# Fitting an antibody to a lysine- and arginine-rich surface

A surface crowded with lysine and arginine poses a problem of placement. Each of these side chains carries a positive charge on a long, flexible hydrocarbon stem, so a binder can pair with the tip or lean against the stem. Either way, it must make up for the water it displaces. The surface here belonged to a nucleic acid-binding transcriptional terminator from Helicobacter, and the binder was an antibody Fv.

Target sequence: MKKEKSVIVRFYSAKSIRMCITCKNRFLQSKLIRFKAGETKLSPYNGIGRSFYICNECLIKPKTVNHIKKYIKHNEDIKEQLKEITQIWQVSKK

Starting heavy and light chains: VH: QVQLQQPGAELVKPGASVKLSCKASGYTFTNYLMHWVKQRPGRGLEWIGRIDPDFGDAKYNEKFKSKATLTVDKPSSTAYMQLSSLTSEDSAVYYCAREDMEGPPKLDYWGQGTTLTVSS VL: QAVVTQESALTTSPGETVTLTCRSSTGAVEAVILANWVQEKPDHLFTGLIGGTSDRVPGVPARFSGSLIGDKAALTITGAQTEDEAIYFCALEEGPLTVFGGGTKLTVL

Structure prediction before any mutation:
Amino acid sequence: MKKEKSVIVRFYSAKSIRMCITCKNRFLQSKLIRFKAGETKLSPYNGIGRSFYICNECLIKPKTVNHIKKYIKHNEDIKEQLKEITQIWQVSKK
Amino acid sequence: QVQLQQPGAELVKPGASVKLSCKASGYTFTNYLMHWVKQRPGRGLEWIGRIDPDFGDAKYNEKFKSKATLTVDKPSSTAYMQLSSLTSEDSAVYYCAREDMEGPPKLDYWGQGTTLTVSS
Amino acid sequence: QAVVTQESALTTSPGETVTLTCRSSTGAVEAVILANWVQEKPDHLFTGLIGGTSDRVPGVPARFSGSLIGDKAALTITGAQTEDEAIYFCALEEGPLTVFGGGTKLTVL
Repeated sequence: MKKEKSVIVRFYSAKSIRMCITCKNRFLQSKLIRFKAGETKLSPYNGIGRSFYICNECLIKPKTVNHIKKYIKHNEDIKEQLKEITQIWQVSKK
Repeated sequence: QVQLQQPGAELVKPGASVKLSCKASGYTFTNYLMHWVKQRPGRGLEWIGRIDPDFGDAKYNEKFKSKATLTVDKPSSTAYMQLSSLTSEDSAVYYCAREDMEGPPKLDYWGQGTTLTVSS
Repeated sequence: QAVVTQESALTTSPGETVTLTCRSSTGAVEAVILANWVQEKPDHLFTGLIGGTSDRVPGVPARFSGSLIGDKAALTITGAQTEDEAIYFCALEEGPLTVFGGGTKLTVL
């Protein structure tokens, strides 16, 4: 027997929450890929300085390359670098 | 000093369209999301949508998808909301509000609102 | 369709501690939900107070704090002042969507 009723919504502390640069939605930080800002090559975050985040869905979106360009210096190879980093990240998660 | 400047009032006829403006100053326009909010007496606030001013991507409350269109003009640091097919239900005060994209979300600065009157 | 519920009105006195609450009912949820608090004073003057449930907007007095109490977001004013008389809205963010509560009219006598 199923009963239709309201679902109580849980709130989260903002300390573990970050925004994807592409879709501008917020996620738990653990569900995002973190990158180093300000460099000439797209690279994973190294623990120092500014960073930015991309969610799994936006990693494959063509427009994400344009959003990344706001955070790193000019780089013609962003698409390939993003593909390489994504593959490494997915392996390390398992 | 951060300011969001909106015209105080707009008077329009039913069936027409109107384009409401929100001119930002005192900050880097493209570094913050811009939200639009409707206020009617006794009905609280209704979220209409938000736009990423750097890329022009907008998200809408489903109730307003066929009513509102959000755009920006980067050179003038101005956000726009066009309301179409106006009826008396659209008479309200409309606000723009910015959202801080770094760290926790903050709807920190608001315009003073535009009072829209839809009347024959 | 989410519904965000706030007390319609509360009365307090200068120096007292008052807590406003914000509760949501909604369908299936897998996204993160964060609360914002904004203050409306006469002549449509809106000021952001709290974002991300508990993070104070810079320049907002320390007497304003945001927290969670059970299944509700809460705005606490510790040592209320007469200038705190206003309407307080909570706004809940889920994904790209934002939903406002009906607002709480706070009277400080």

Every structure and binding effect described here was computed rather than measured. Residues are numbered sequentially along each chain, not by an antibody scheme. Antibody residues are labelled heavy or light, and all others belong to the target.

In the starting model, CDR-H2 reached from the target's strand residue Lys24 to the helical patch of Lys63, Asn66, His67 and Lys70. CDR-H3 and CDR-L3 met at Arg26, while CDR-L1 lay against Val9, Phe11 and Tyr12. Each mutant was compared with the parent sequence, meaning the best design up to that point.

## 1. Heavy L33D and light G27A/P96K

With heavy L33D and light G27A/P96K in place, predicted binding fell sharply. Heavy Leu33 in CDR-H1 had rested against Lys24, light Pro96 in CDR-L3 against Asn25, and light Gly27 in CDR-L1 had only grazed Val7. The mutant had no reliable pose to inspect. Putting charges at nonpolar contact points may have been costly, but no single edit could be blamed.

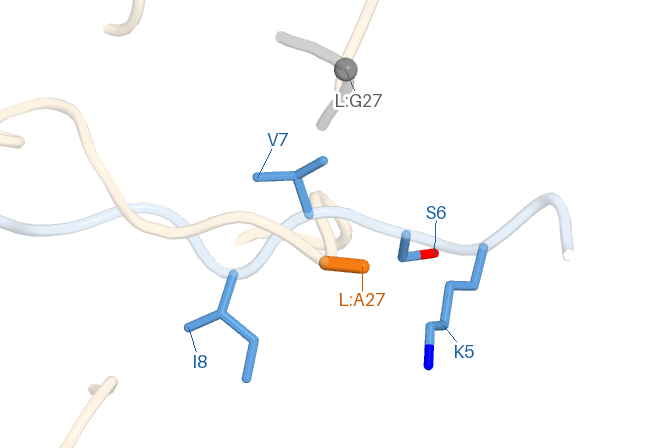
Light G27A, overlaid on the parent's pose near target Lys5, Ser6, Val7 and Ile8, with the old side chain gray, the new one orange and target residues blue. In every panel, a dashed line is a polar contact in that particular model; a bond that most other predictions lack is treated as absent in the text.

## 2. Heavy E102Q and light P96L

Heavy E102Q with light P96L seemed to hurt predicted binding. Heavy Glu102 in CDR-H3 had brushed the target's Arg50, whereas the glutamine brushed Tyr71. Light Leu96 kept proline's contact with Asn25. These small differences explained little, though losing a negative charge or a loop-stiffening proline could have mattered.

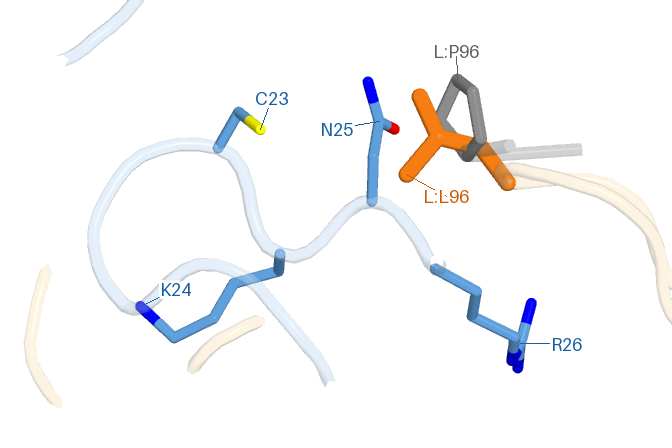
Light P96L beside target Cys23, Lys24, Asn25 and Arg26.

## 3. Heavy F55Y/G103P

I read heavy F55Y/G103P as a large loss for predicted binding. Heavy Phe55 in CDR-H2 had lain against Asn66 and His67, and heavy Gly103 in CDR-H3 had skimmed Arg26. No trustworthy pose emerged. Tyrosine adds a hydroxyl that needs a partner, and proline forbids many backbone shapes open to glycine, so either could have been responsible.

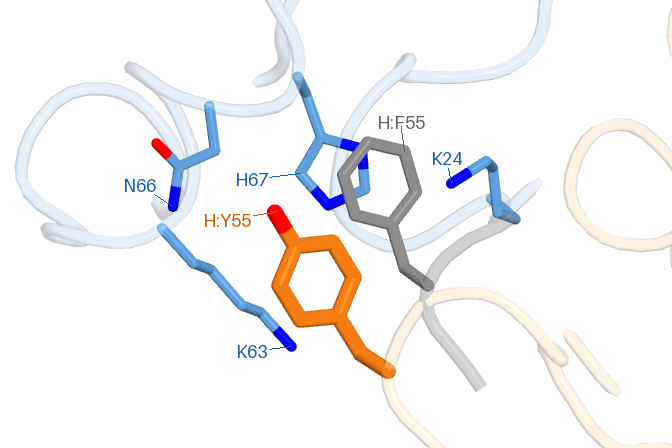
Heavy F55Y with target Lys24, Lys63, Asn66 and His67.

## 4. Heavy D57E and light I33V

The mutant carrying heavy D57E and light I33V came out ahead of the parent sequence in predicted binding. Heavy Glu57 in CDR-H2 kept aspartate's salt bridge to Lys63 and added a hydrogen bond to His67. Light Val33 in CDR-L1 preserved isoleucine's packing on Val9 and Phe11 and its backbone pairing with Tyr12. Glutamate's longer reach was a plausible explanation, although the edits were never separated. Both were carried forward.

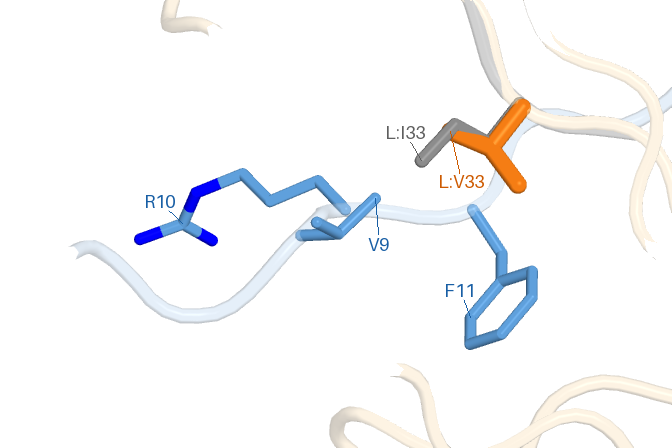
Light I33V beside target Val9, Arg10 and Phe11.

## 5. Heavy R50Y/D54G and light V33M

With heavy R50Y/D54G and light V33M, binding was expected to be comparable. In CDR-H2, heavy Tyr50 kept arginine's packing on Lys24 and its hydrogen bond to the Cys23 backbone, but lost those to Lys24 and Asn25. Heavy Gly54 gave up the Lys70 salt bridge, and light Met33 had no stable contact.

The pose shifted, bringing heavy Leu33 and heavy Glu99 onto Met19 and heavy Pro104 onto Arg18, which may have offset the losses. The parent sequence was retained.

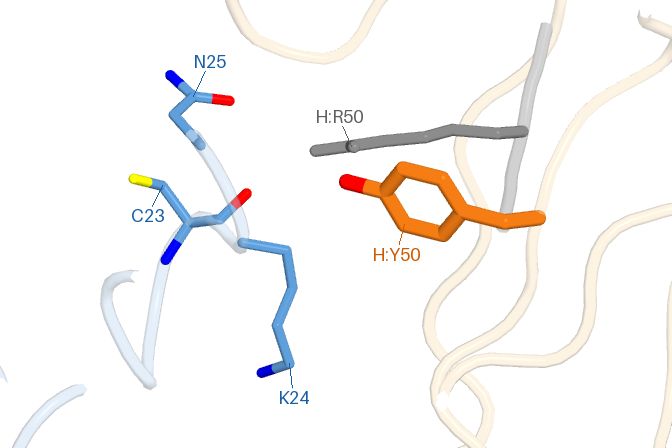
Heavy R50Y beside target Cys23, Lys24 and Asn25.

## 6. Heavy F55S/K59L and light P96Q

With heavy F55S/K59L and light P96Q, the modelled complex seemed much more loosely bound. Heavy Phe55 had covered Asn66, His67 and Lys70, while serine merely grazed Lys63. Nearby, heavy Leu59 lost lysine's faint contact with Cys23, and heavy Glu57 lost its salt bridge. Light Gln96 stayed on Asn25 and added a hydrogen bond to the Arg26 backbone, but removing the ring from the helical patch may have outweighed that.

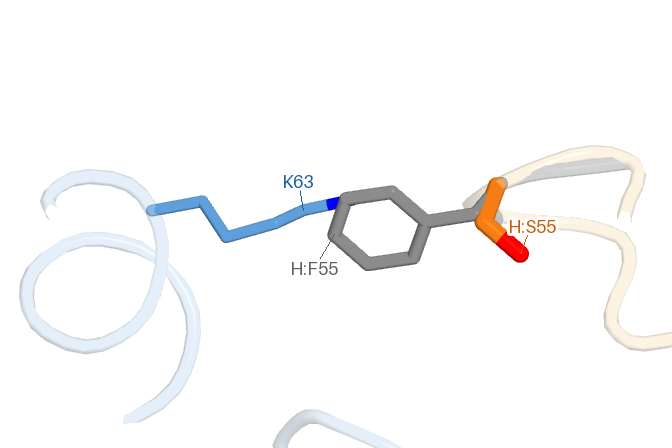
Heavy F55S near target Lys63, with the parent overlaid on the mutant's pose.

## 7. Heavy R50P/F55Y and light P96Q

Once heavy R50P/F55Y and light P96Q were in place, predicted binding dropped steeply. Heavy Pro50 kept none of arginine's contacts with Cys23, Lys24 and Asn25. Heavy Tyr55 stayed on Asn66 and His67 and hydrogen-bonded to the His67 backbone, but left Lys70. Light Gln96 still met Asn25. The pose moved, and light Val33 lost its pairing with Tyr12. Proline could have both uncovered Lys24 and distorted the base of CDR-H2, though the other edits were suspects too.

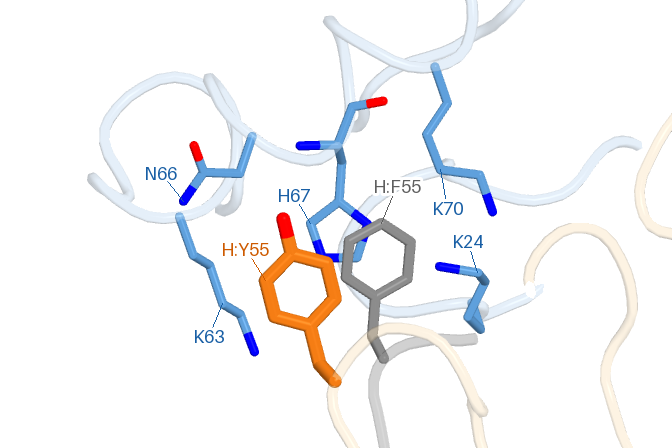
Heavy F55Y with target Lys24, Lys63, Asn66, His67 and Lys70.

## 8. Heavy R50Y and light T53A

Heavy R50Y with light T53A seemed not to matter for predicted binding. Heavy Tyr50 kept only the packing on Lys24, and light Ala53 in CDR-L2 lost threonine's hydrogen bond to the Tyr12 backbone. Heavy Leu33, Glu99 and Pro105 meanwhile gained contact with Met19. As in mutant 5, this suggested that a bulky side chain against Lys24 could stand in for arginine's hydrogen bonds. The parent sequence stayed.

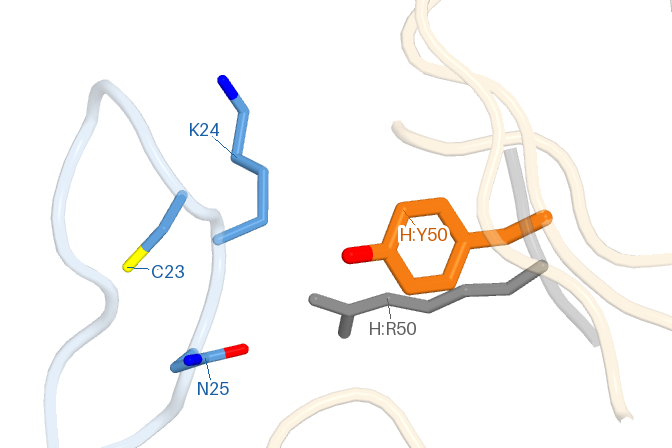
Heavy R50Y next to target Cys23, Lys24 and Asn25.

## 9. Heavy E57N/G103Y and light V33L

As I see it, heavy E57N/G103Y with light V33L was a major predicted loss. In the parent, heavy Glu57 had engaged Lys63 and His67, heavy Gly103 had made a backbone hydrogen bond to Arg26, and light Val33 had lain on Val9 and Phe11. The mutant could not be placed with confidence. As in mutant 3, the CDR-H3 turn may have needed glycine, but losing the charge opposite Lys63 was another candidate.

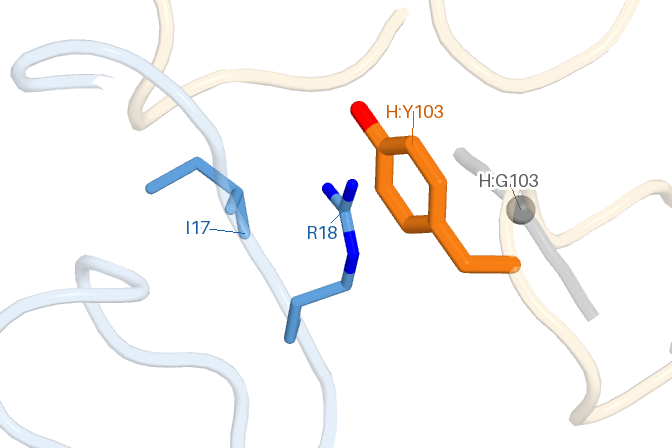
Heavy G103Y near target Ile17 and Arg18.

## 10. Heavy D52N/D100E

Heavy D52N/D100E was predicted to come out far behind the parent sequence. Heavy Asp52 in CDR-H2 had formed a salt bridge with Lys24, and heavy Asp100 in CDR-H3 a backbone hydrogen bond to Arg26. Again there was no dependable pose. Asparagine keeps aspartate's shape without its charge, which pointed to the Lys24 pairing, although the longer glutamate might also have disturbed CDR-H3.

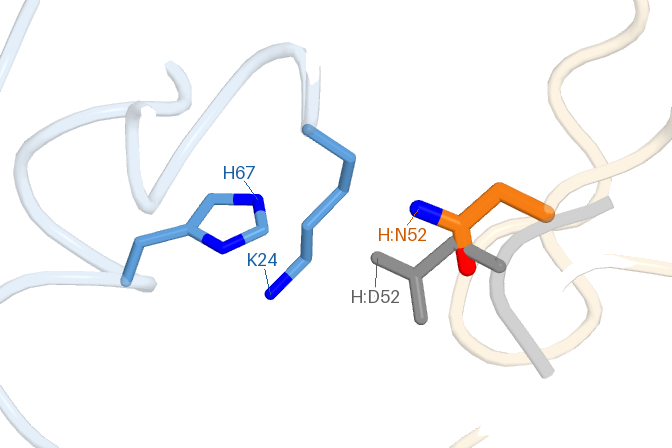
Heavy D52N near target Lys24 and His67.

## 11. Heavy D100T and light E93A

With heavy D100T and light E93A, binding was predicted to be better. Heavy Thr100 lost the backbone hydrogen bond to Arg26 and only brushed Met19. In CDR-L3, light Ala93 packed against Arg26 where glutamate had formed a salt bridge. The pose shifted, placing heavy Leu33 and heavy Glu99 on Met19 and heavy Pro104 on Arg18, while heavy Glu57 let go of His67.

Similar packing had appeared in mutant 5 without a gain, so it was probably not the whole story. With heavy Glu99 also available to Arg26, the removed acids may have cost more to bury than they repaid. Both edits joined the parent sequence.

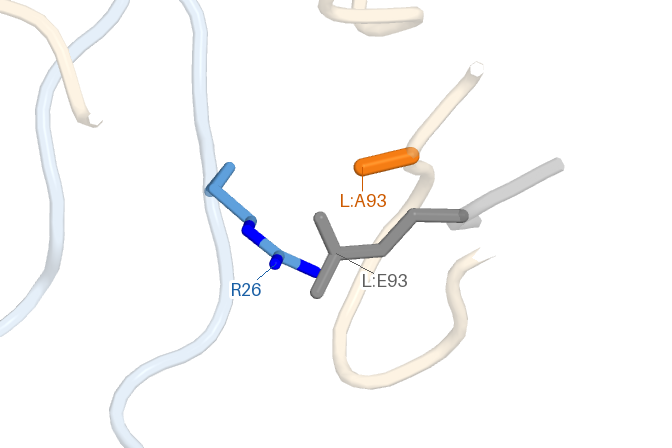
Light E93A beside target Arg26.

## 12. Heavy D54K/F55Y/P104L

Heavy D54K/F55Y/P104L left the modelled complex looking far more loosely bound. Heavy Lys54 replaced the salt bridge to Lys70 with a glancing contact between like charges. Heavy Tyr55 held His67 but lost Asn66, and heavy Leu104 in CDR-H3 met Ala14 instead of Arg18. In the shifted pose, heavy Lys59 also came close to Lys63. Repulsion along the helical patch was a reasonable, though unproven, explanation.

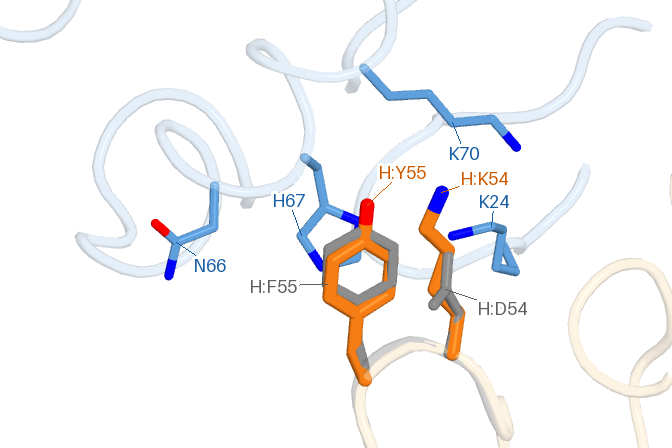
Heavy F55Y and D54K near target Lys24, Asn66, His67 and Lys70, with the parent overlaid on the mutant's pose.

## 13. Heavy D54E/M101I/K106T

With heavy D54E/M101I/K106T in place, predicted binding rose. Heavy Glu54 kept the Lys70 salt bridge and now packed against that residue too. In CDR-H3, heavy Ile101 touched Met19 and Lys24 just as methionine had, and neither lysine nor threonine at heavy position 106 made a lasting contact. Closer packing, a less flexible side chain and reduced positive charge could each have contributed. All three edits were carried forward.

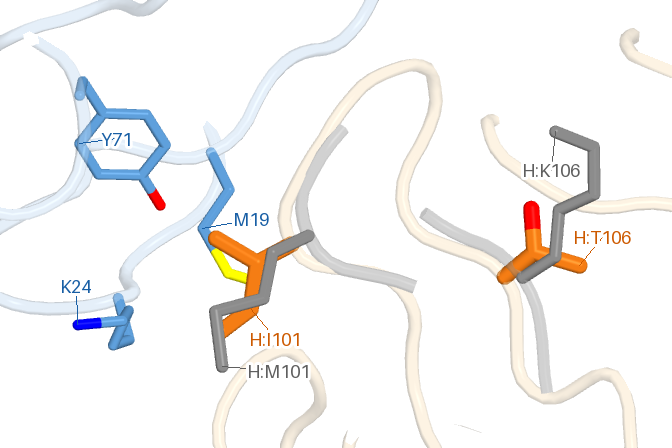
Heavy M101I and K106T with target Met19, Lys24 and Tyr71.

## 14. Light E30Y/L34I

Light E30Y/L34I, both in CDR-L1, appeared to make no real difference to predicted binding. Light position 30 had no persistent contact before or after, and light Ile34 matched leucine's packing on Ile17 and Arg26. Light Thr98 lost a hydrogen bond to Arg26 without evident cost. The parent sequence was kept.

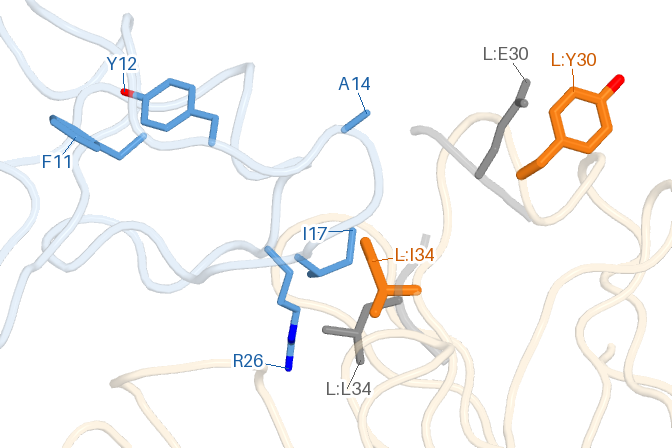
Light L34I and E30Y with target Phe11, Tyr12, Ala14, Ile17 and Arg26.

## 15. Heavy E54L/P105F

To my eye, heavy E54L/P105F was a loss for predicted binding. Heavy Leu54 still lay against Lys70 but could not pair with its charge. Heavy Pro105 in CDR-H3 had nestled among Ile17, Arg18, Met19 and Arg26, whereas phenylalanine reached only Arg26. The pose shifted, and heavy Leu33 left Met19. Since mutant 5 had tolerated losing the Lys70 salt bridge, the missing proline seemed the likelier cause.

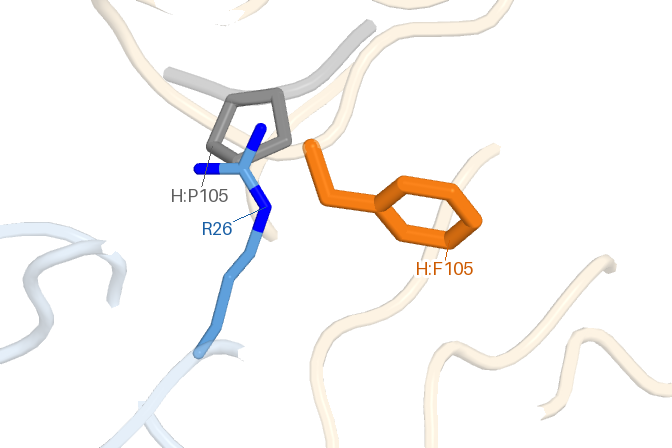
Heavy P105F beside target Arg26, with the parent overlaid on the mutant's pose.

## 16. Heavy D52Y/P105N and light T98S

Heavy D52Y/P105N with light T98S came out behind the parent sequence in predicted binding. Heavy Tyr52 traded the Lys24 salt bridge for packing on Lys24 and His67. Heavy Asn105 retained only Met19 from proline's contacts, and light Ser98 in CDR-L3 lost threonine's hydrogen bond to Arg26. The result echoed mutants 10 and 15, suggesting that the aspartate, the proline or both were hard to replace.

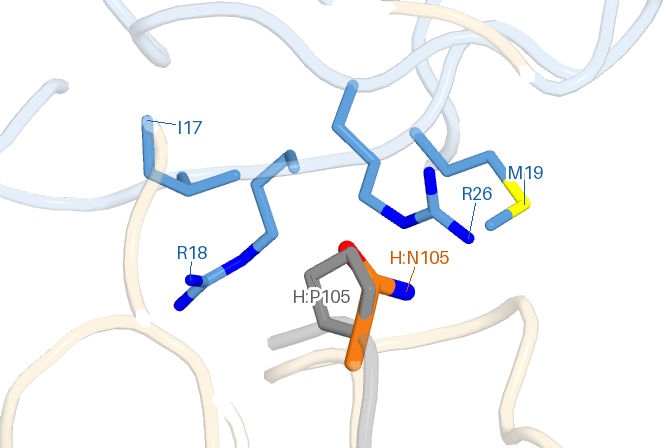
Heavy P105N with target Ile17, Arg18, Met19 and Arg26.

## What this target wants from a binder

The best design was mutant 13, which combined heavy D54E/D57E/D100T/M101I/K106T with light I33V/E93A. It had a confidently modelled interface and was predicted to bind far better than the starting antibody.

Final heavy and light chains: VH: QVQLQQPGAELVKPGASVKLSCKASGYTFTNYLMHWVKQRPGRGLEWIGRIDPEFGEAKYNEKFKSKATLTVDKPSSTAYMQLSSLTSEDSAVYYCARETIEGPPTLDYWGQGTTLTVSS VL: QAVVTQESALTTSPGETVTLTCRSSTGAVEAVVLANWVQEKPDHLFTGLIGGTSDRVPGVPARFSGSLIGDKAALTITGAQTEDEAIYFCALAEGPLTVFGGGTKLTVL

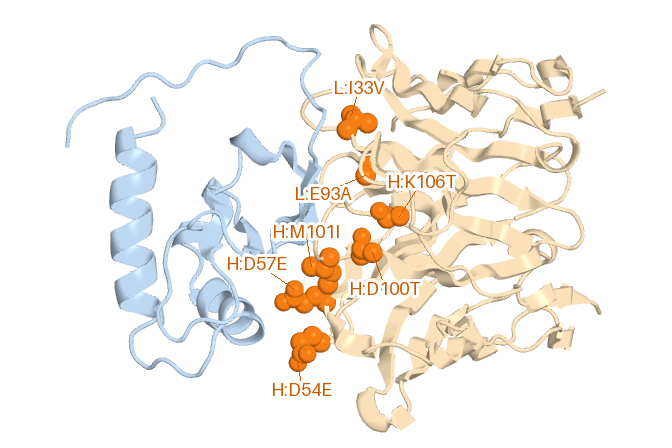
The final complex, with the target pale blue, the antibody pale orange and side chains that differ from the start shown as orange spheres.

The predictions favored well-placed acids: heavy Asp52 at Lys24, heavy Glu54 at Lys70, heavy Glu57 at Lys63, heavy Glu99 at Arg26 and heavy Glu102 at the target's Arg50. More acid was not always better, since the design improved when heavy Asp100 and light Glu93 gave way together to small neutral residues.

They also favored nonpolar packing between those charges. Heavy Leu33 and heavy Ile101 covered Met19 and Lys24, heavy Phe55 lay on Asn66 and His67, and heavy Pro105 fitted among Ile17, Arg18, Met19 and Arg26. Light position 34 accepted leucine or isoleucine against Ile17 and Arg26, and heavy position 50 accepted arginine or tyrosine against Lys24.

Finally, the predictions argued against placing a positive charge opposite Lys70, and against replacing heavy Asp52, Phe55, Gly103 or Pro105, or light Pro96. Every mutant that did so fared worse, but each carried other edits as well, so these warnings remain inferences about the individual positions.